Substitutions in a minibinder against a Stenotrophomonas methyltransferase

The target is a SAM-dependent methyltransferase from an unclassified Stenotrophomonas, possibly just one domain of it.

Target sequence: MPGVKTRNVKVTIGGDSYLLRILSDKQQVSDLEGHRKRLHISSAQWGLFGQLWPSGQLLAQAMCRFDIEGKRTLQLSCGIGLASIVLMRRGVEVIASDEHPLAEPFLAHNAALNGLPPVQFHQLRHGRELPTLGNFDLIIASDVLHDRSQAEVIANVVRHHAKPRAEVVLTDPGLSSREEFSQMLVKQRFALKLTRCRMHDSDREPYRGQLLHYSRNMITATT

Starting binder: MSEEELRRILEDAKEAARKMRRENEGFKLFISEGRLVAVLRESPNRYRVWILLEDSGSMDVYILTRDGDSFTVRKLSESERR

Modelled complex:
Amino acid sequence: MPGVKTRNVKVTIGGDSYLLRILSDKQQVSDLEGHRKRLHISSAQWGLFGQLWPSGQLLAQAMCRFDIEGKRTLQLSCGIGLASIVLMRRGVEVIASDEHPLAEPFLAHNAALNGLPPVQFHQLRHGRELPTLGNFDLIIASDVLHDRSQAEVIANVVRHHAKPRAEVVLTDPGLSSREEFSQMLVKQRFALKLTRCRMHDSDREPYRGQLLHYSRNMITATT
Amino acid sequence: MSEEELRRILEDAKEAARKMRRENEGFKLFISEGRLVAVLRESPNRYRVWILLEDSGSMDVYILTRDGDSFTVRKLSESERR
């Protein structure tokens, strides 16, 4: 019986080792095309799930040293869960989310592979449904600004779920909707600090990407 | 649930991922009856199974408990998943 093949990979993030289960190849993911159409997940979105992308590793590396004490954290588009797992190892309350149906089982297994309890997961549904999860000090994601529609979804999640004092940290290789997303967050009183990053993590071209750090501190006025 | 109890919960999640031997032990992913299925072994006799709902894009979650040569199957409610 042909199954969907997975493999374990070991990755070093911030000097620590993590064991992760990933999908074996992009071609194997494409073999599930009949399911993705029925689920209304785009071909590109379906094909990106289950891999260990450089921007996801950059986000995880940033989370190794990020000031997280006492911060309730939401990860959007968690994929196989690497950044959430890094934070869970540090003792952070993390809620992870993704729209891909396999995200929850992969996250559950990957947490267990690293000796962690289950990560709280909430499936984010595009469009109308917003999670009833309260508010967060930190919202993180990687590779989420591919187009305006996604930028608007993320900005709306921030509007509903970021505390008055909050941070949003995104990583990507320089996706096209960054400027529009930043304008949306400036309207919400966030200030941006952009850091360009390089990572050498394969036999291929070095990864060149960016870390977008948005911060807001809206002090409630005394009346 | 219907359709012969979702074909006996997809043959008891394909016999708990065929006893989850050797490689990939503890987690397996496959297609059964056109549905994506993930199986995680939580303990020697306890498995967590996700089965994709074709109409909603979300997974139903079941706990399979091995009792001799058979499984007891329980579906998790939404409140139990939170």

All structures here are predicted, and the binding outcomes are computed from them rather than measured.

Are F27V and L52K predicted to strengthen binding?

Result: No, predicted binding gets far weaker. In the starting design, the first parent, binder Phe27 lies on a strand against target Arg21, Pro105, Phe106 and His109, while binder Leu52 touches target Pro101. Valine is much smaller than phenylalanine, and lysine brings charge to a nonpolar contact. Either could matter, but the variant has no reliable pose to inspect.

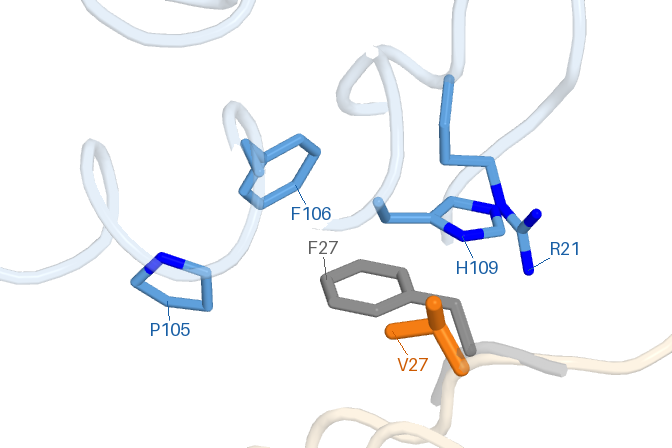
F27V overlaid on the parent's pose, with the old side chain gray, the new one orange, and target Arg21, Pro105, Phe106 and His109 blue. Only one of the repeated predictions is pictured each time, with dashes for its possible hydrogen bonds; only those that persist from model to model count as bonds in the text.

How do F27M and L52F rate in the prediction: helpful, harmful or neutral?

Result: Very harmful, and the binder cannot be placed with confidence. Both new residues are hydrophobic, so greasiness alone seems insufficient. Methionine lacks the flat ring of binder Phe27, and phenylalanine at 52 may crowd target Pro101.

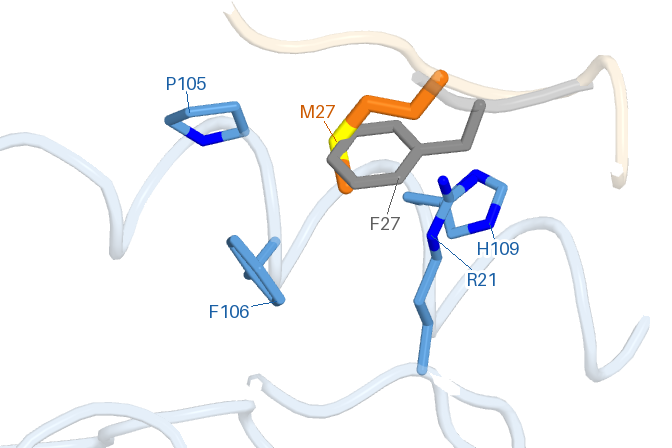
F27M beside target Arg21, Pro105, Phe106 and His109.

Do L52V and E54R sacrifice predicted binding strength?

Result: No, it is about preserved, and the parent stays. Binder Val52 touches target His35 in place of Pro101. The binder's loop residue 54, which only grazed target Arg38, now makes a backbone hydrogen bond to it, and binder Met59 reaches target Pro105. These gains may offset the lost contact.

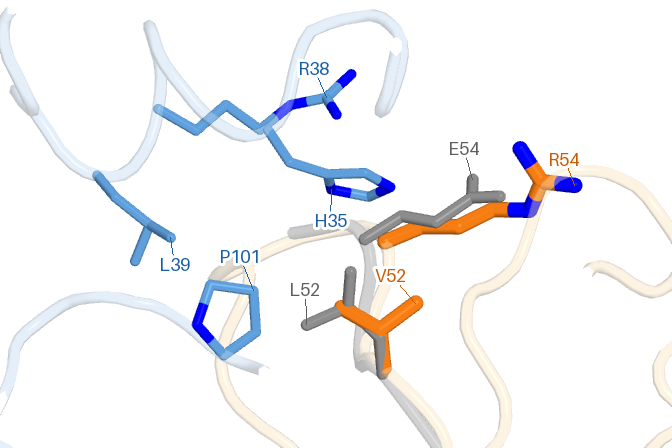
L52V and E54R with target His35, Arg38, Leu39 and Pro101.

Is the design expected to bind worse than its parent after L29F and L36T?

Result: Yes, far worse, with no dependable pose. In the parent, Leu29 pairs its strand backbone with target Val4 and nestles among Val4, Thr6, Leu102 and Phe106. Binder Leu36, on the next strand, meets target Leu32 and Leu102. A ring may be too bulky for the first site, and threonine too small and polar for the second.

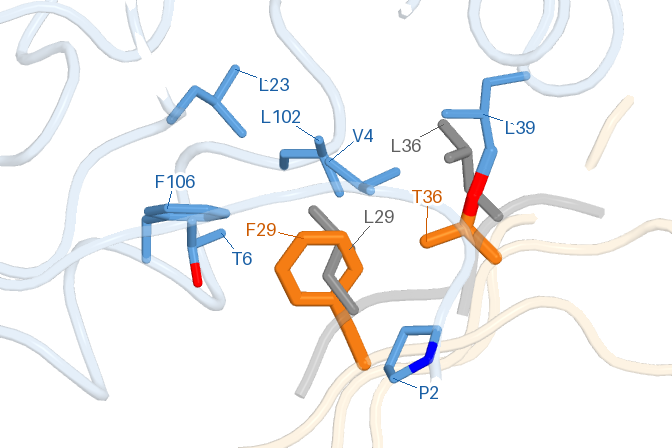
L29F and L36T with target Pro2, Val4, Thr6, Leu23, Leu39, Leu102 and Phe106.

If we make L29N and W50Y, do we lose predicted affinity?

Result: Yes, it falls sharply, and no clear pose emerges. Asparagine puts a polar amide in the largely nonpolar site of binder Leu29. Tyrosine offers less surface than binder Trp50, which spreads across Glu104, Pro105 and Ala108 on a target helix. The two effects cannot be separated.

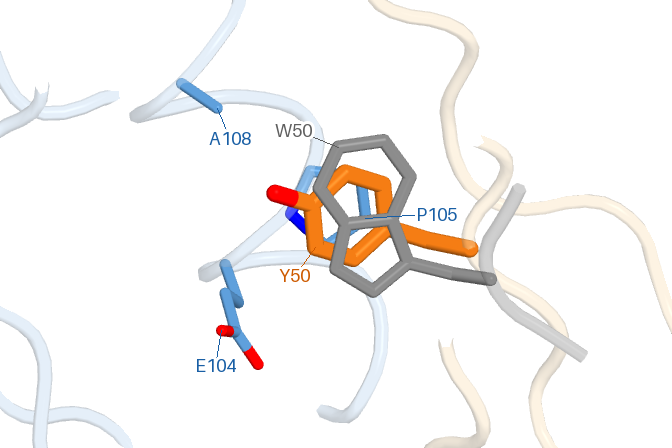
W50Y overlaid on the parent's pose, near target Glu104, Pro105 and Ala108.

Do E25D and D55G strengthen modelled binding?

Result: Yes, they do, and this variant becomes the parent. Neither binder loop position had a steady contact before. Now Asp25 forms a salt bridge with target Arg21, Gly55 brushes target Arg38, and binder Met59 touches target Pro105. The shorter acid may hold its charge in a better place, though glycine's freedom to reshape its loop could also contribute.

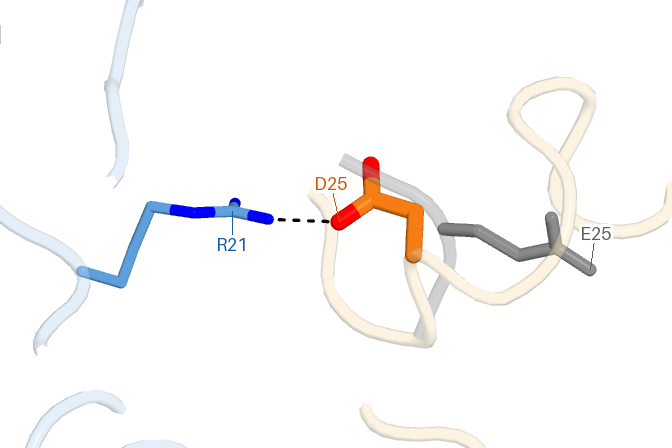
E25D beside target Arg21.

Are D25F and R82N predicted to help, hurt or be neutral?

Result: They hurt. Binder Phe25 gives up the salt bridge to target Arg21 and leans on target Leu113. At the binder's C-terminus, residue 82 moves from target Gln120 to His122. The new nonpolar contact may not repay the lost charge pair, but the terminal change could share the blame.

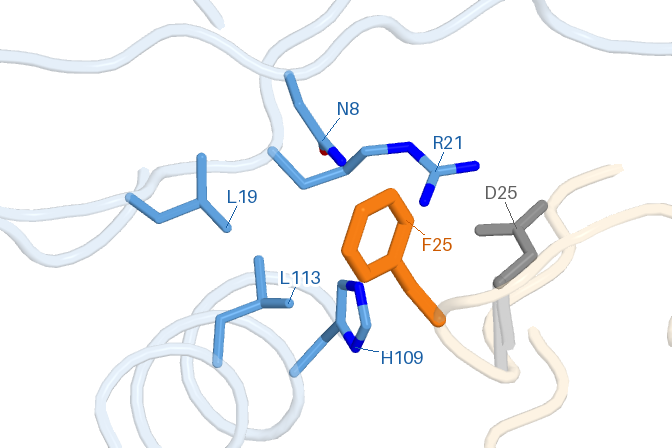
D25F among target Asn8, Leu19, Arg21, His109 and Leu113.

Is computed binding strength sacrificed by D25E and G57K?

Result: No, it stays about level, and the parent is retained. Binder Glu25 makes only glancing contact with target Arg21. Binder Lys57 keeps glycine's hydrogen bond to target Gln123, which runs through the backbone. Unless lysine compensates in some unseen way, the salt bridge is dispensable, which cautions against crediting it with the earlier gain.

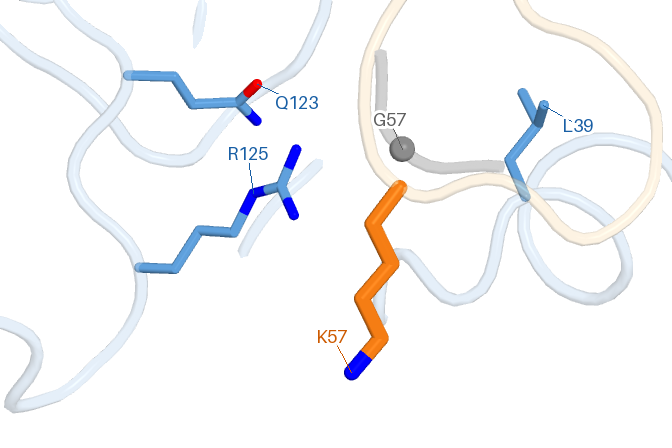
G57K near target Leu39, Gln123 and Arg125.

With K14A and L36I, is this predicted to be a worse binder than the parent?

Result: No, it is far better in the prediction and becomes the new parent. Binder Ile36 contacts target Leu39 and Trp46, where leucine touched Leu102. In the binder's helix, Ala14 loses lysine's faint contact with target Met1, which binder Asp12 now meets. Binder Ile31 gains a backbone hydrogen bond with target Pro2 and touches Val4, while binder Met59 leaves target Pro105. A closer fit to the target's N-terminus may explain the gain, though neither substitution is tested alone.

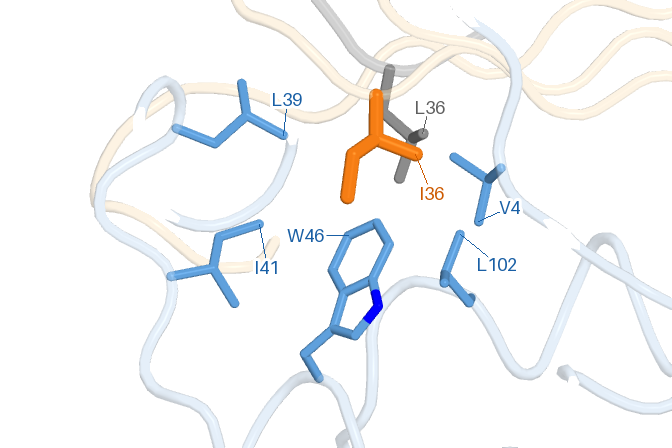
L36I among target Val4, Leu39, Ile41, Trp46 and Leu102.

Do we lose predicted affinity by making F27W and G34W?

Result: Yes, a great deal, and the pose becomes uncertain. Tryptophan enlarges the binder ring that sits against target Pro105, Phe106 and His109. Binder Gly34 has no steady target contact in this parent, but it lies in a loop between strands, where a bulky residue may strain the turn.

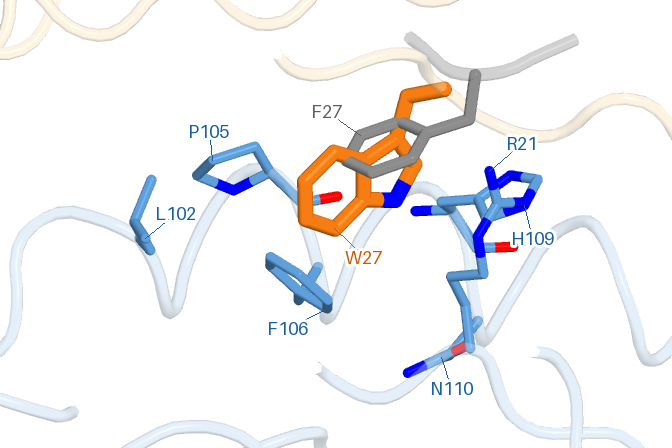
F27W overlaid on the parent's pose, with target Arg21, Leu102, Pro105, Phe106, His109 and Asn110.

Are F27L and F30S expected to strengthen binding?

Result: No, expected binding is much weaker, and no convincing pose is found. The binder loses two rings from one strand: Phe27, facing the target helix around Phe106, and Phe30, touching target Met1. Leucine and especially serine probably leave less nonpolar surface to bury.

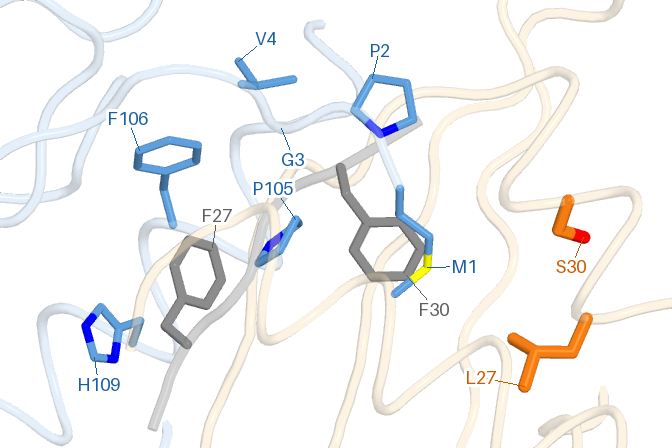
F27L and F30S overlaid on the parent's pose, with target Met1, Pro2, Gly3, Val4, Pro105, Phe106 and His109.

In the prediction, do I36L and L40M help, hurt or make no difference?

Result: They help, and both pass into the next parent. The restored binder Leu36 trades target Leu39 and Trp46 for Leu32 and Leu102. Binder Met40 keeps leucine's contacts with target Ala108 and His109, and its flexible chain may fit them better. Binder Leu52 gains target His35, while binder Ile31 loses target Val4. Evidently the improved design does not depend on isoleucine at 36.

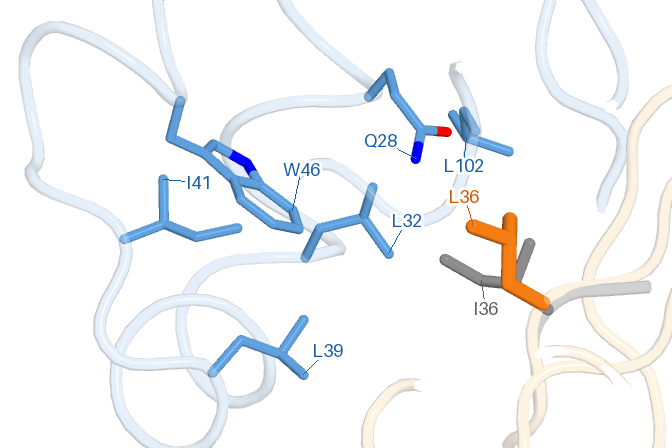
I36L among target Gln28, Leu32, Leu39, Ile41, Trp46 and Leu102.

Do F27L and L29N sacrifice modelled binding strength?

Result: Yes, heavily, leaving no trustworthy pose. Binder Phe27 and Leu29 both bear on target Phe106 in the parent. Removing the ring from one and making the other polar probably breaks up a continuous hydrophobic patch.

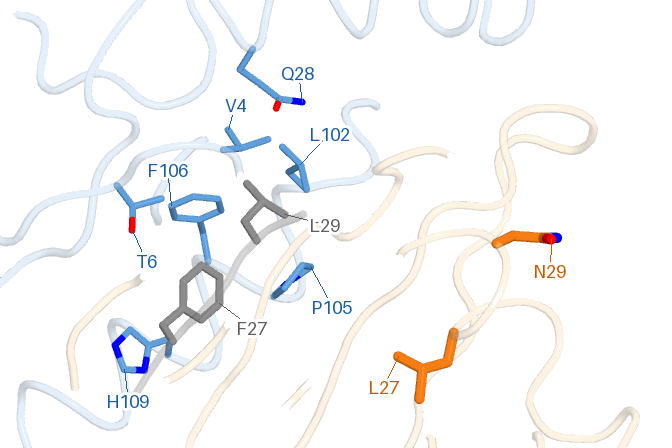
L29N and F27L overlaid on the parent's pose, with target Val4, Thr6, Gln28, Leu102, Pro105, Phe106 and His109.

After F27L and F30K, is the design predicted to bind worse than its parent?

Result: Yes, far worse. The binder adopts a different pose, in which Leu27 touches target Pro118 instead of Arg21, Pro105, Phe106 and His109. Binder Lys30 loses target Met1 and finds no steady partner. The shift suggests that one or both phenylalanines help fix the binder's position.

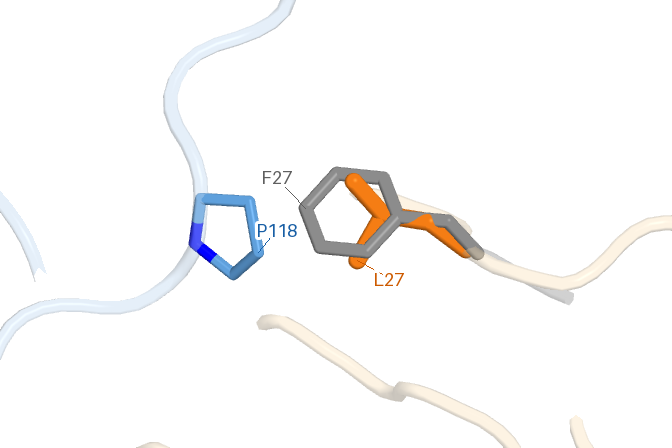
F27L near target Pro118, with the parent overlaid on the variant's pose.

If we make F27W and L36I, does computed affinity drop?

Result: Yes, it falls. Binder Trp27 keeps phenylalanine's neighbors but loses the backbone hydrogen bond to target Arg21, perhaps because the larger ring displaces the strand. Binder Ile36 touches target His35 instead of Leu32 and Leu102, and binder Met59 gains target Pro105. Isoleucine also appeared in a much improved variant, so tryptophan is the likelier cause, though unproven.

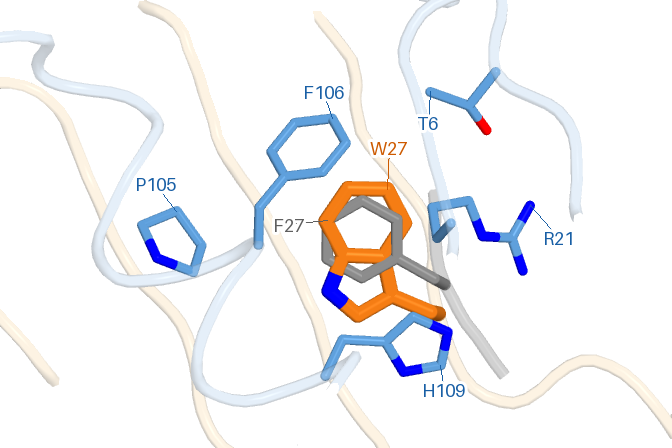
F27W with target Thr6, Arg21, Pro105, Phe106 and His109.

Do F30L and W50R strengthen predicted binding?

Result: No, it gets far weaker. Binder Leu30 still touches target Met1, but binder Arg50 keeps only Pro105 of tryptophan's partners, losing target Glu104 and Ala108. The salt bridge from binder Arg81 to Glu104 also disappears. This points toward position 50, where a narrow, charged chain seems a poor replacement for a broad ring, even near an acid.

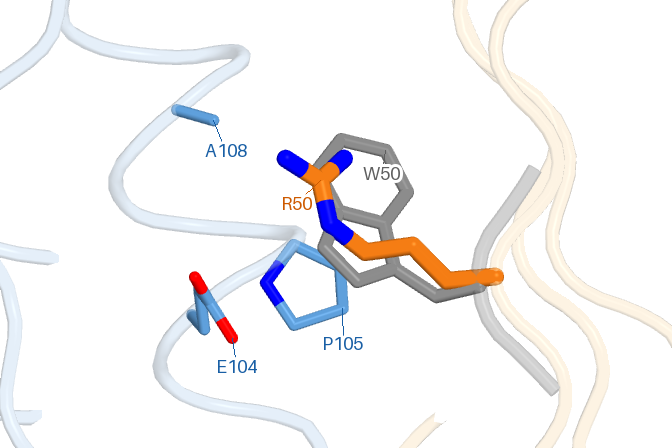
W50R beside target Glu104, Pro105 and Ala108.

How do F27Y and G57W rate in the model: helpful, harmful or neutral?

Result: Very harmful, so the parent stays. Binder Tyr27 keeps the ring contacts but loses the backbone hydrogen bond to target Arg21. Binder Trp57 retains its bond to target Gln123 and rests against Arg125, while binder Ser56 loses its backbone bond to that arginine. Binder Met59 gains target Pro105. The added hydroxyl or the bulk at 57 may disturb the fit, but the contacts do not fully explain so large a drop.

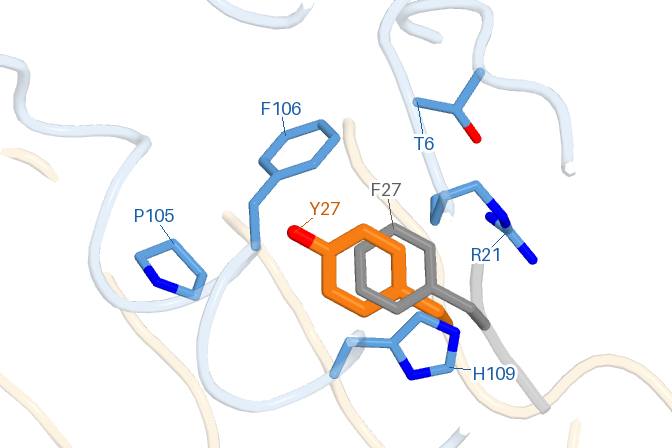
F27Y with target Thr6, Arg21, Pro105, Phe106 and His109.

The best design overall carries K14A, E25D, L40M and D55G, and is predicted to bind far better than the start, with a confidently modelled interface.

Final binder: MSEEELRRILEDAAEAARKMRRENDGFKLFISEGRLVAVMRESPNRYRVWILLEGSGSMDVYILTRDGDSFTVRKLSESERR

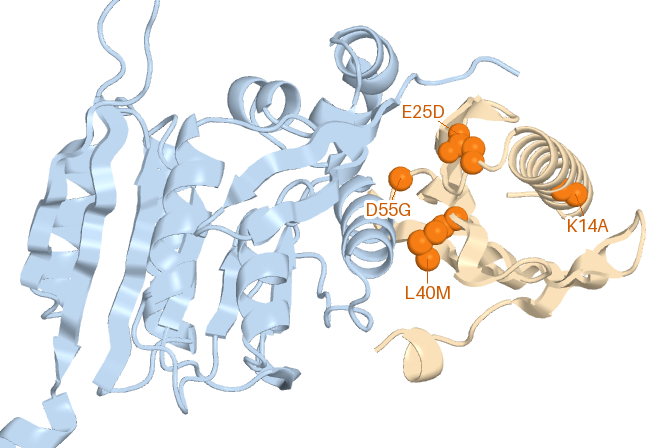
The final complex, with the target pale blue, the binder pale orange and the side chains that differ from the start as orange spheres.

The predictions favor a hydrophobic binder sheet laid against the target helix spanning Leu102 to His109. On the binder, they favor phenylalanine at 27 against target Pro105, Phe106 and His109, leucine at 29 between target Val4 and Phe106, and tryptophan at 50 over target Pro105 and Ala108. Every variant altering one of these fares worse, although each also carries a second substitution. Leucine or isoleucine suits binder position 36, methionine suits 40, and leucine or valine serves at 52.

Around this core, the favored design pairs the backbones of binder Leu29 and Ile31 with target Val4 and Pro2, and keeps binder Phe30 against target Met1. It sets binder Asp25 by target Arg21, where glutamate also appears tolerated, and binder Arg81 by target Glu104, with alanine at binder position 14 and glycine at 55. The predictions argue against shrinking or enlarging the ring at 27, placing polar or charged side chains in the hydrophobic patch, and putting tryptophan in place of binder Gly34 or Gly57.